# Fitting a nanobody to the helices of ArsD

A phenylalanine on one helix is the only aromatic residue in this site on ArsD, the arsenite efflux transporter metallochaperone from Clostridia. Leucines, alanines and several polar and charged residues surround it. The binder is a nanobody of 122 residues. Every structure and binding effect described here is inferred by computation, and none has been observed.

Target sequence: MKKLDVYEPAMCCSTGVCGPSVDPKLVQFAQDVRWLEAQGATVNRYNLAQSLQAFADSSLIRAALEKEGNKALPAFVMNDAILLKGRYPSRDELAQWFGIGM

Starting nanobody: DVQLVESGGGSVQAGGSLRLSCAASGRTDGIFVTAWFRQAPGKEREFVVAIDLGDGTPSYADSVKGRFTISVDNAKDTVYLQMNSLKPEDTAVYYCAALVIRRRPGDRPLYWGLGTQVTVSS

Backbone model:
């Protein structure tokens, strides 16, 4: 079973829709997460504001933040390795990480 | 090492305002996020608001949006929480937390204050 841990900057919600505000890349990523979960993947999302303990518990993420600051986020972790930092992946990238045919 | 001291709690009538302070001391240059949590009697501690000190972005829980405002005084290593239009359901002990990224030997990644009581009567 493959698990993706996603560490995100502080934000009001993970869907990309917070009241009247819409962030298209977060909307797309939320859809991609649902697509992954429909395939049996586990995706855990942690944002700085609401999941502070998850950041505190990850020496890997704290080291990345020390080195690059806010530019290290979002960070995408699988098998104790950061696969991507600083931007959201495309669905093609996610499929590749999980070994899913498209 | 980092110490966090909350102040500014107290009793207020519904509709009133309070301003909480979280003063950080020690090796504060490594603090990346400062957050407020609260815990009412018999309930689990819940998120209220955080501020990312790297880019100044605040993030509020839905229940306090529009009523609470977080701000930072970097010169004093202090984070403030302005609480307006207070409701009885805001009654809780308010805790400050700090996530530390730039650590020295002996530093922990996460520090908590001892809390300050906020009581809102109807």
């Amino acid at each position: 079973m493959k698990k993706l841990d996603v560490y995100e900057p502080a934000m009001c919600c993970s869907t990309g829709v917070c009241g009247p505000s819409v962030d298209p890349k977060l909307v797309q990523f939320a859809q991609d997460v649902r697509w992954l979960e429909a395939q049996g993947a586990t995706v855990n999302r942690y944002n700085l504001a609401q999941s502070l303990q998850a950041f505190a518990d990850s020496s890997l993420i704290r080291a990345a933040l020390e080195k690059e600051g806010n530019k290290a986020l979002p960070a995408f972790v699988m098998n104790d390795a950061i696969l991507l930092k600083g931007r959201y992946p495309s669905r093609d990238e996610l499929a590749q990480w999980f070994g899913i045919g498209m | 090492d980092v110490q966090l001291v909350e102040s500014g709690g107290g009793s207020v009538q519904a509709g009133g305002s309070l301003r909480l302070s979280c003063a950080a001391s020690g090796r504060t240059d490594g603090i990346f996020v400062t957050a407020w949590f609260r815990q009412a009697p018999g309930k689990e501690r819940e998120f209220v608001v955080a501020i990312d000190l790297g880019d100044g972005t605040p993030s509020y829980a839905d229940s306090v949006k529009g009523r609470f405002t977080i701000s930072v005084d970097n010169a004093k290593d202090t984070v403030y929480l302005q609480m307006n239009s207070l409701k009885p359901e805001d009654t809780a002990v308010y805790y400050c937390a700090a996530l530390v990224i730039r650590r020295r030997p002996g530093d922990r990644p996460l520090y908590w204050g001892l809390g300050t009581q906020v009581t809102v009567s109807s």

Numbering runs sequentially along each chain and follows no antibody scheme. Mutations are always in the nanobody, and each mutant is built on the running best and compared with it.

## CDR2 and CDR1 beside the target's loops

Thr57, in CDR2, has no steady contact with ArsD. Is Thr57Ile an upgrade? No, it is predicted to be more of a sidegrade, and it is not kept. Isoleucine finds no lasting partner either, so its extra hydrophobic surface probably goes unused.

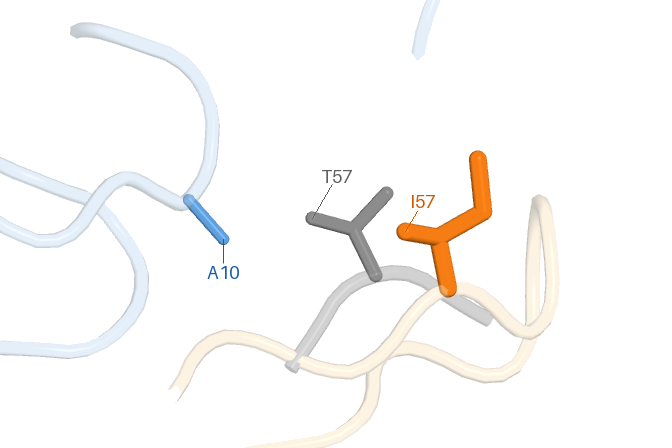
Thr57Ile near the target's Ala10, with the old side chain in gray, the new one in orange and target residues in blue. Dashes in these pictures mark polar contacts in a single prediction; the description keeps to bonds found in a majority of the models.

Val33, in CDR1, rests against the target's Leu48 and Leu52. Does Val33Ala compromise binding? Yes, in the prediction it does, so valine stays. Alanine loses steady contact with both leucines, presumably because a lone methyl group cannot reach as far as valine's branches.

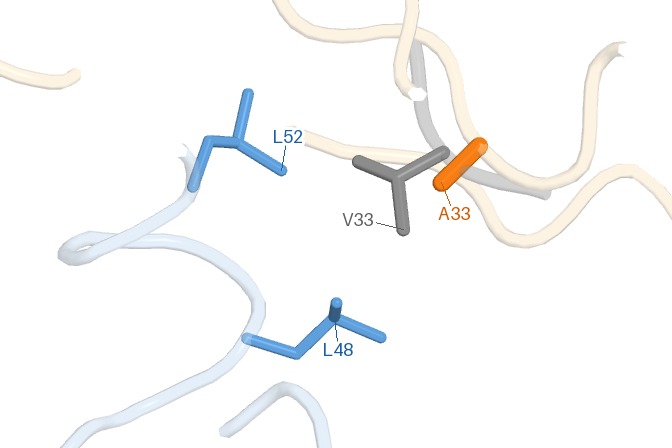
Val33Ala with the target's Leu48 and Leu52.

## CDR3 against the helices

In CDR3, Leu99 nestles against the target's Leu52, Phe55 and Ala56, while Pro109 meets Ala56 and Arg62. How would you characterise the effect of Leu99Asn/Pro109Ala? It is very unfavourable: predicted binding suffers badly, and the pair is dropped. No reliable complex emerges. A polar amide would suit that hydrophobic patch poorly, although this mutant cannot separate the two mutations.

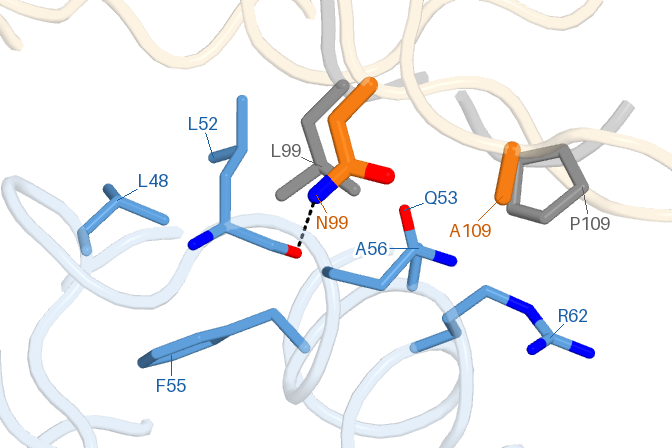
Leu99Asn/Pro109Ala with the target's Leu48, Leu52, Gln53, Phe55, Ala56 and Arg62.

Phe32, in CDR1, lies against the target's Leu48, Leu65, Gly69 and Asn70. In CDR3, Val100 grazes the target's Arg62, and Ile101 leans on Arg62, Leu65 and Glu66. With Phe32Asp/Val100Leu/Ile101Val, the nanobody no longer binds as well: true or false? True, it is predicted to bind far less well and is discarded. Its placement becomes uncertain. A charge beside the leucines may be costly, as may the shorter side chain at 101, but the blame cannot be divided.

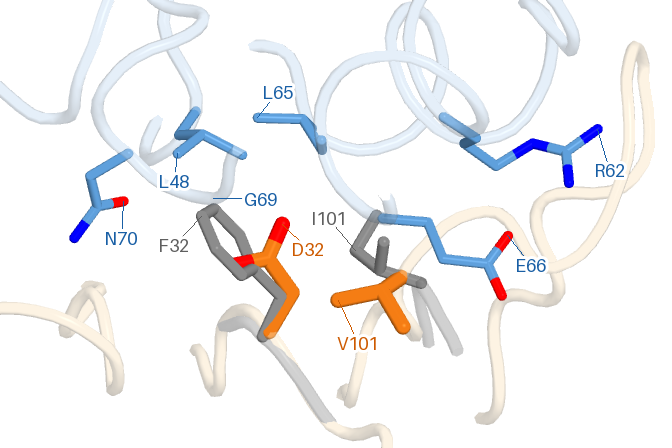
Phe32Asp and Ile101Val, laid onto the earlier design's pose, with the target's Leu48, Arg62, Leu65, Glu66, Gly69 and Asn70.

Leu99 still sits against the target's Leu52, Phe55 and Ala56. Does Leu99Gly give a better binder, a worse one or an equivalent? It gives a far worse one by prediction, so leucine remains. The model cannot settle on a docking position. This lone mutation shows that position 99 matters, probably because glycine leaves the hydrophobic patch unfilled and may also loosen the loop.

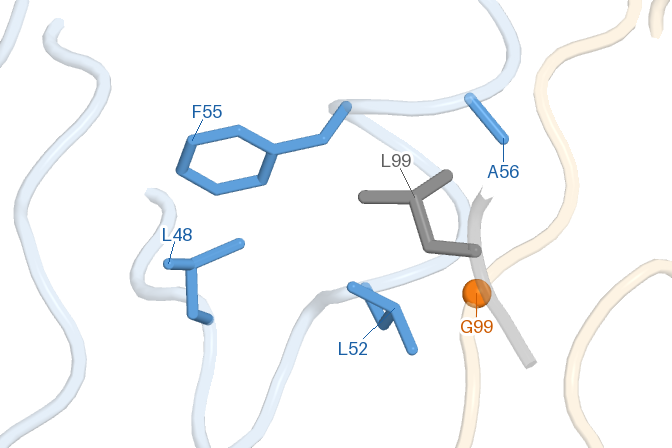
Leu99Gly with the target's Leu48, Leu52, Phe55 and Ala56.

## The edges of the interface

Gly54, in CDR2, has no regular partner. In CDR3, Arg102 lies against the target's Glu66, and Pro109 against Ala56 and Arg62. Is Gly54Ser/Arg102His/Pro109Ala an upgrade? Yes, it is a predicted upgrade and becomes the running best.

Ser54 brushes the target's Asn70, His102 lightly touches Arg62 and Glu66, and Ala109 keeps proline's partners. These contacts do not clearly explain the gain, though less positive charge near the target's Arg62 might help. Since Pro109Ala is tolerated here, Leu99Asn looks the likelier cause of the earlier pair's loss.

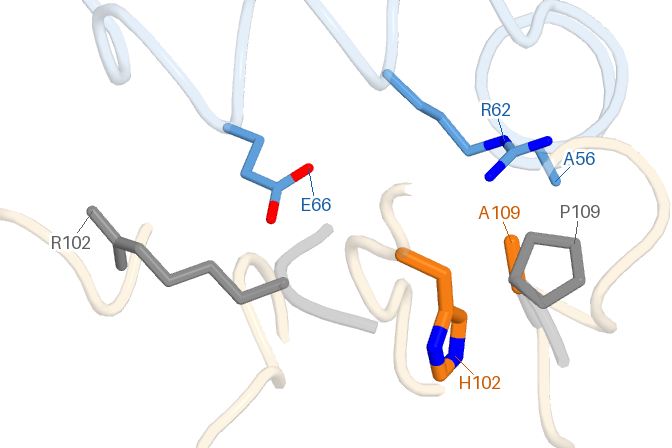
Pro109Ala and Arg102His with the target's Ala56, Arg62 and Glu66.

Ser59, in CDR2, touches the target's Ala10 and Met11 and hydrogen-bonds to the Met11 backbone. In CDR3, Arg104 has no steady contact, while Leu110 rests on the target's Leu52 and Gln53. Does Ser59Gly/Arg104Tyr/Leu110His compromise binding? Yes, it compromises predicted binding severely and is set aside. No trustworthy arrangement is found. Glycine removes a hydroxyl and histidine brings a polar ring to a leucine contact, and either could contribute.

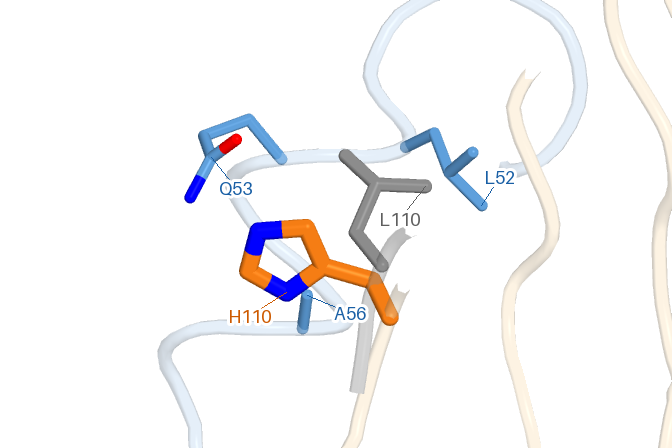
Leu110His with the target's Leu52, Gln53 and Ala56.

Gly106, in CDR3, does not steadily touch ArsD. How would you characterise Gly106Ser? It is neutral: computed binding is essentially unaltered, and glycine is retained. Serine also stays clear of the target. The backbone of the nanobody's neighbouring Pro105 gains a hydrogen bond to the target's Arg62, but without evident benefit.

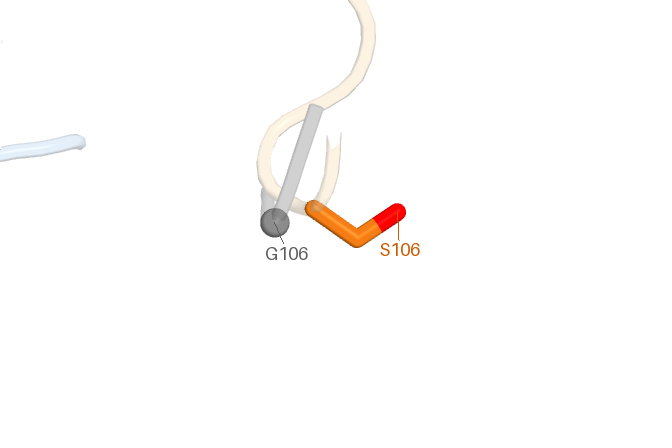
Gly106Ser, with no target residue close enough to be drawn.

Val100 skims the target's Arg62, His102 skims Arg62 and Glu66, and Leu110 sits on Leu52 and Gln53. With Val100Lys/His102Glu/Leu110Tyr, the nanobody falls short of the running best: true or false? True, it is expected to bind much less well, and none of these mutations is kept. The complex cannot be modelled with confidence. Lysine near the target's Arg62 and glutamate near its Glu66 could both meet repulsion, and tyrosine changes the shape at 110, so no single cause stands out.

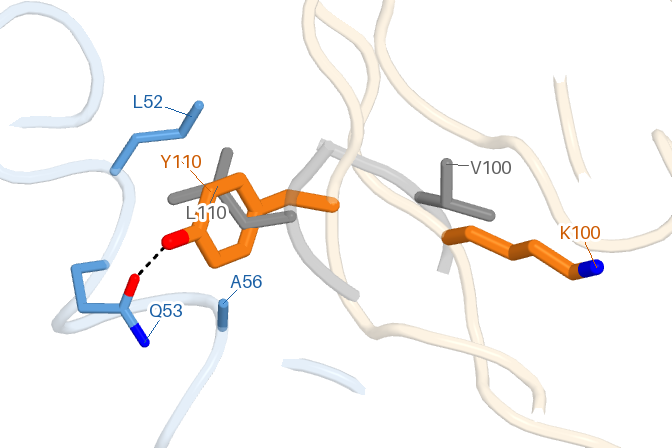
Leu110Tyr and Val100Lys with the target's Leu52, Gln53 and Ala56.

## CDR3 along Leu52 and Ala56 of the target

Leu99 continues to cover the target's Leu52, Phe55 and Ala56. Is the Leu99Arg mutant better, worse or equivalent? It is far worse in the prediction and is rejected. No convincing bound position appears. Arginine has ample length, but it probably brings a charge where hydrophobic neighbours cannot compensate for lost water.

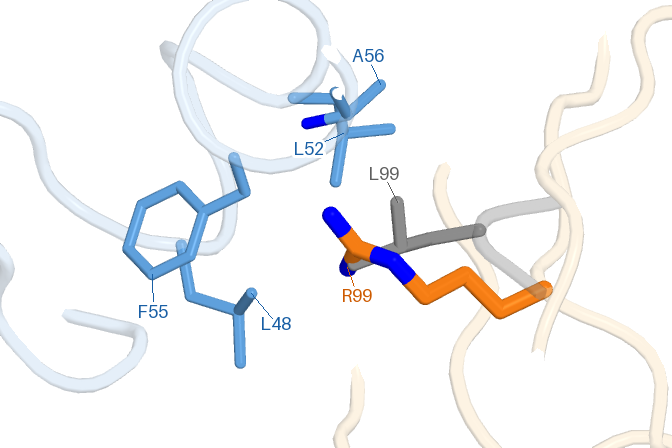
Leu99Arg, laid onto the earlier design's pose, with the target's Leu48, Leu52, Phe55 and Ala56.

Pro105 has no steady contact, and Ala109 meets the target's Ala56 and Arg62. Is Pro105Gly/Ala109Pro an upgrade? No, it is modelled as a sidegrade, leaving the running best unchanged. Gly105 remains out of contact and the restored proline has the same partners as alanine, while the nanobody's Phe32 loses touch with the target's Gly69. Position 109 seems to accept either small residue.

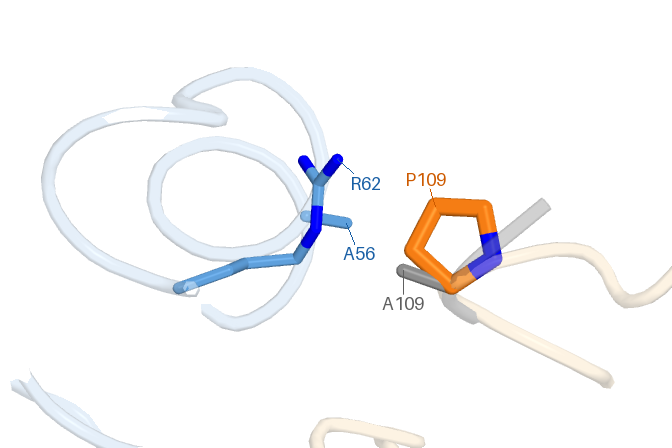
Ala109Pro with the target's Ala56 and Arg62.

Ser54 just reaches the target's Asn70, Asp107 in CDR3 has no stable partner, and Leu110 lies on the target's Leu52 and Gln53. Does Ser54Pro/Asp107Pro/Leu110Lys compromise binding? Yes, predicted binding drops sharply, and the mutant goes no further. How it would dock is unclear. The prolines could distort their loops, and lysine puts a charge beside the target's Leu52, but these effects are not separated.

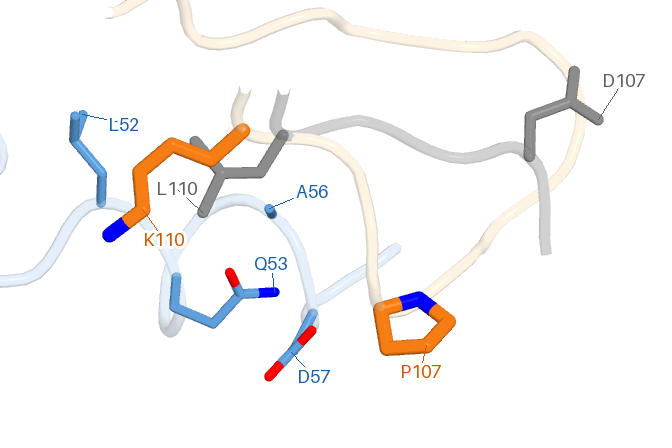
Leu110Lys and Asp107Pro with the target's Leu52, Gln53, Ala56 and Asp57.

Leu110 keeps those contacts with the target's Leu52 and Gln53. How would you characterise Leu110Tyr on its own? It is strongly unfavourable: computed binding suffers greatly, so leucine stays.

Tyrosine hydrogen-bonds to the target's Gln53 and presses against Gln53 and Ala56, but it gives up Leu52. The new bond apparently cannot repay the lost fit between the leucines. This mutation could by itself account for the earlier loss with Val100Lys/His102Glu/Leu110Tyr.

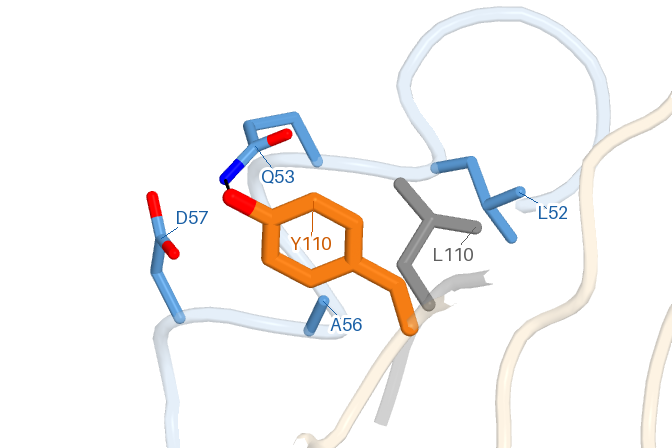
Leu110Tyr with the target's Leu52, Gln53, Ala56 and Asp57.

## CDR1 and CDR3 around Leu48 and Leu65 of the target

Phe32 now contacts the target's Leu48, Leu65 and Gly69, and Leu99 contacts Leu52, Phe55 and Ala56. With Phe32Ile/Leu99Phe, the nanobody no longer binds as well: true or false? False, it is predicted to bind better, and it takes over as the running best.

Phe99 keeps leucine's partners and extends to the target's Leu48, Arg62 and Leu65, whereas Ile32 only grazes Leu48. Elsewhere, the nanobody's Asp55 loses a hydrogen bond to the target's Asn70, and its Ser59 loses both the Ala10 contact and the bond to the Met11 backbone. Fuller hydrophobic filling at 99 plausibly outweighs these losses, although neither mutation is tested alone.

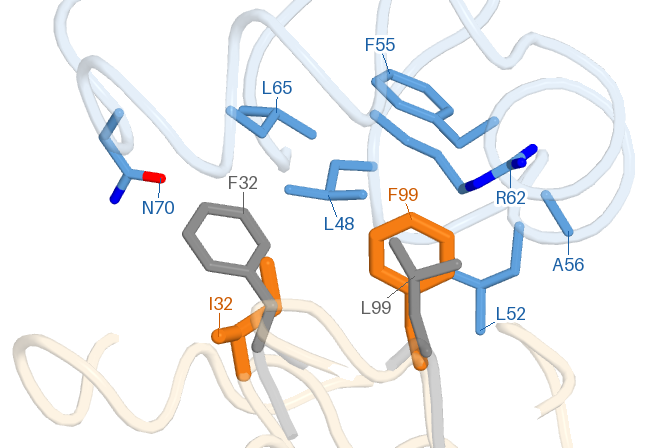
Leu99Phe and Phe32Ile with the target's Leu48, Leu52, Phe55, Ala56, Arg62, Leu65 and Asn70.

Ala50, in CDR2, touches the target's Ala49. Phe99 spans the patch from the target's Leu48 to Leu65, and Leu110 meets Leu52, Gln53 and Ala56. Is the Ala50Asn/Phe99Pro/Leu110Gln mutant better, worse or equivalent? It is predicted to be a much worse binder and is not carried forward. No dependable complex forms in the model. Proline lacks the aromatic ring's reach and both amides replace nonpolar side chains, so several losses may add up.

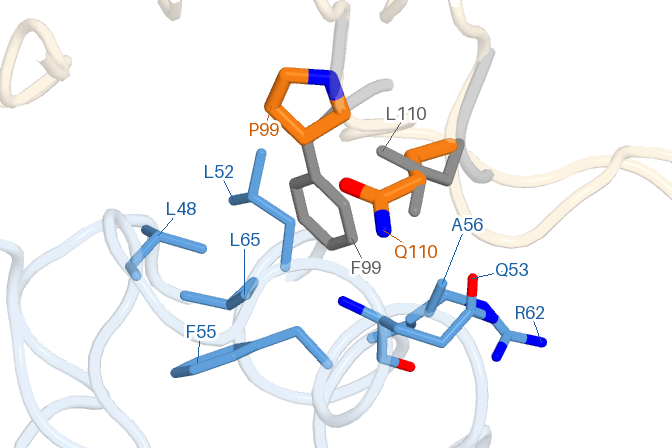
Phe99Pro and Leu110Gln, laid onto the earlier design's pose, with the target's Leu48, Leu52, Gln53, Phe55, Ala56, Arg62 and Leu65.

Ile32 makes only glancing contact with the target's Leu48. Is Ile32Tyr an upgrade? Yes, it is a computed upgrade and becomes the running best.

Tyrosine settles against the target's Leu48, Leu65 and Asn70, and hydrogen-bonds to both the backbone and the side chain of Asn70. The nanobody's Val33 regains the target's Leu52, while its Leu110 slips off Ala56. Tyrosine probably suits this boundary because its ring can cover leucines while its hydroxyl meets a polar neighbour.

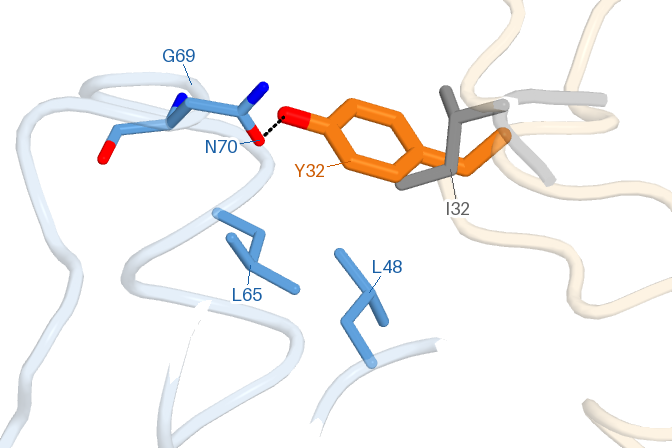
Ile32Tyr with the target's Leu48, Leu65, Gly69 and Asn70.

## What ArsD wants from a binder

The best design overall carries Phe32Tyr/Gly54Ser/Leu99Phe/Arg102His/Pro109Ala. It is predicted to bind far better than the starting nanobody, with a confidently modelled interface.

Final nanobody: DVQLVESGGGSVQAGGSLRLSCAASGRTDGIYVTAWFRQAPGKEREFVVAIDLSDGTPSYADSVKGRFTISVDNAKDTVYLQMNSLKPEDTAVYYCAAFVIHRRPGDRALYWGLGTQVTVSS

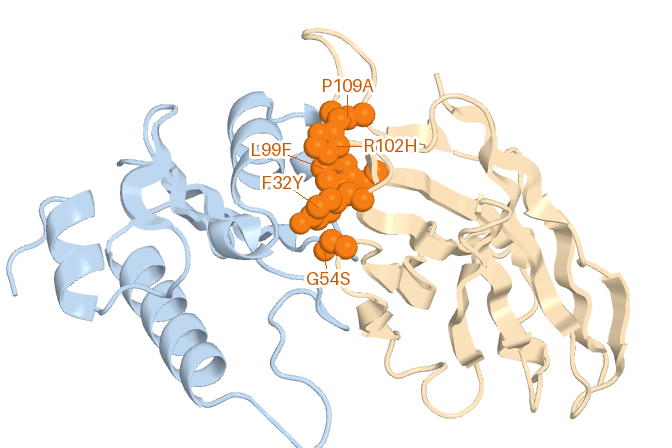
The whole final complex, with the target in pale blue, the nanobody in pale orange and the side chains that differ from the start as orange spheres.

The predictions favor filling the hydrophobic patch around the target's Leu48, Leu52, Phe55, Ala56 and Leu65. Nanobody position 99 is central and wants a large nonpolar side chain, with phenylalanine in the best design. Valine at 33 and leucine at 110 flank it, both against the target's Leu52. At 32, tyrosine joins hydrophobic packing to hydrogen bonds with the target's Asn70.

Other contacts support this core, though none is tested by a lone mutation. The nanobody's Phe37, Phe47 and Ala50 cover the target's Ala49 and Gln50, and its Asp52 hydrogen-bonds to Asn70. Its Ile101 lies on the target's Leu65 and Glu66, and its His102 hydrogen-bonds to Glu66. Alanine or proline serves at 109, while the changes tried at 57, 105 and 106 bring little.

The predictions argue against glycine, charge or a polar amide at 99, and against shrinking Val33. They also favor leaving Leu110 alone: every mutant that replaces it fares far worse, including the one that trades its hydrophobic contact for a new hydrogen bond.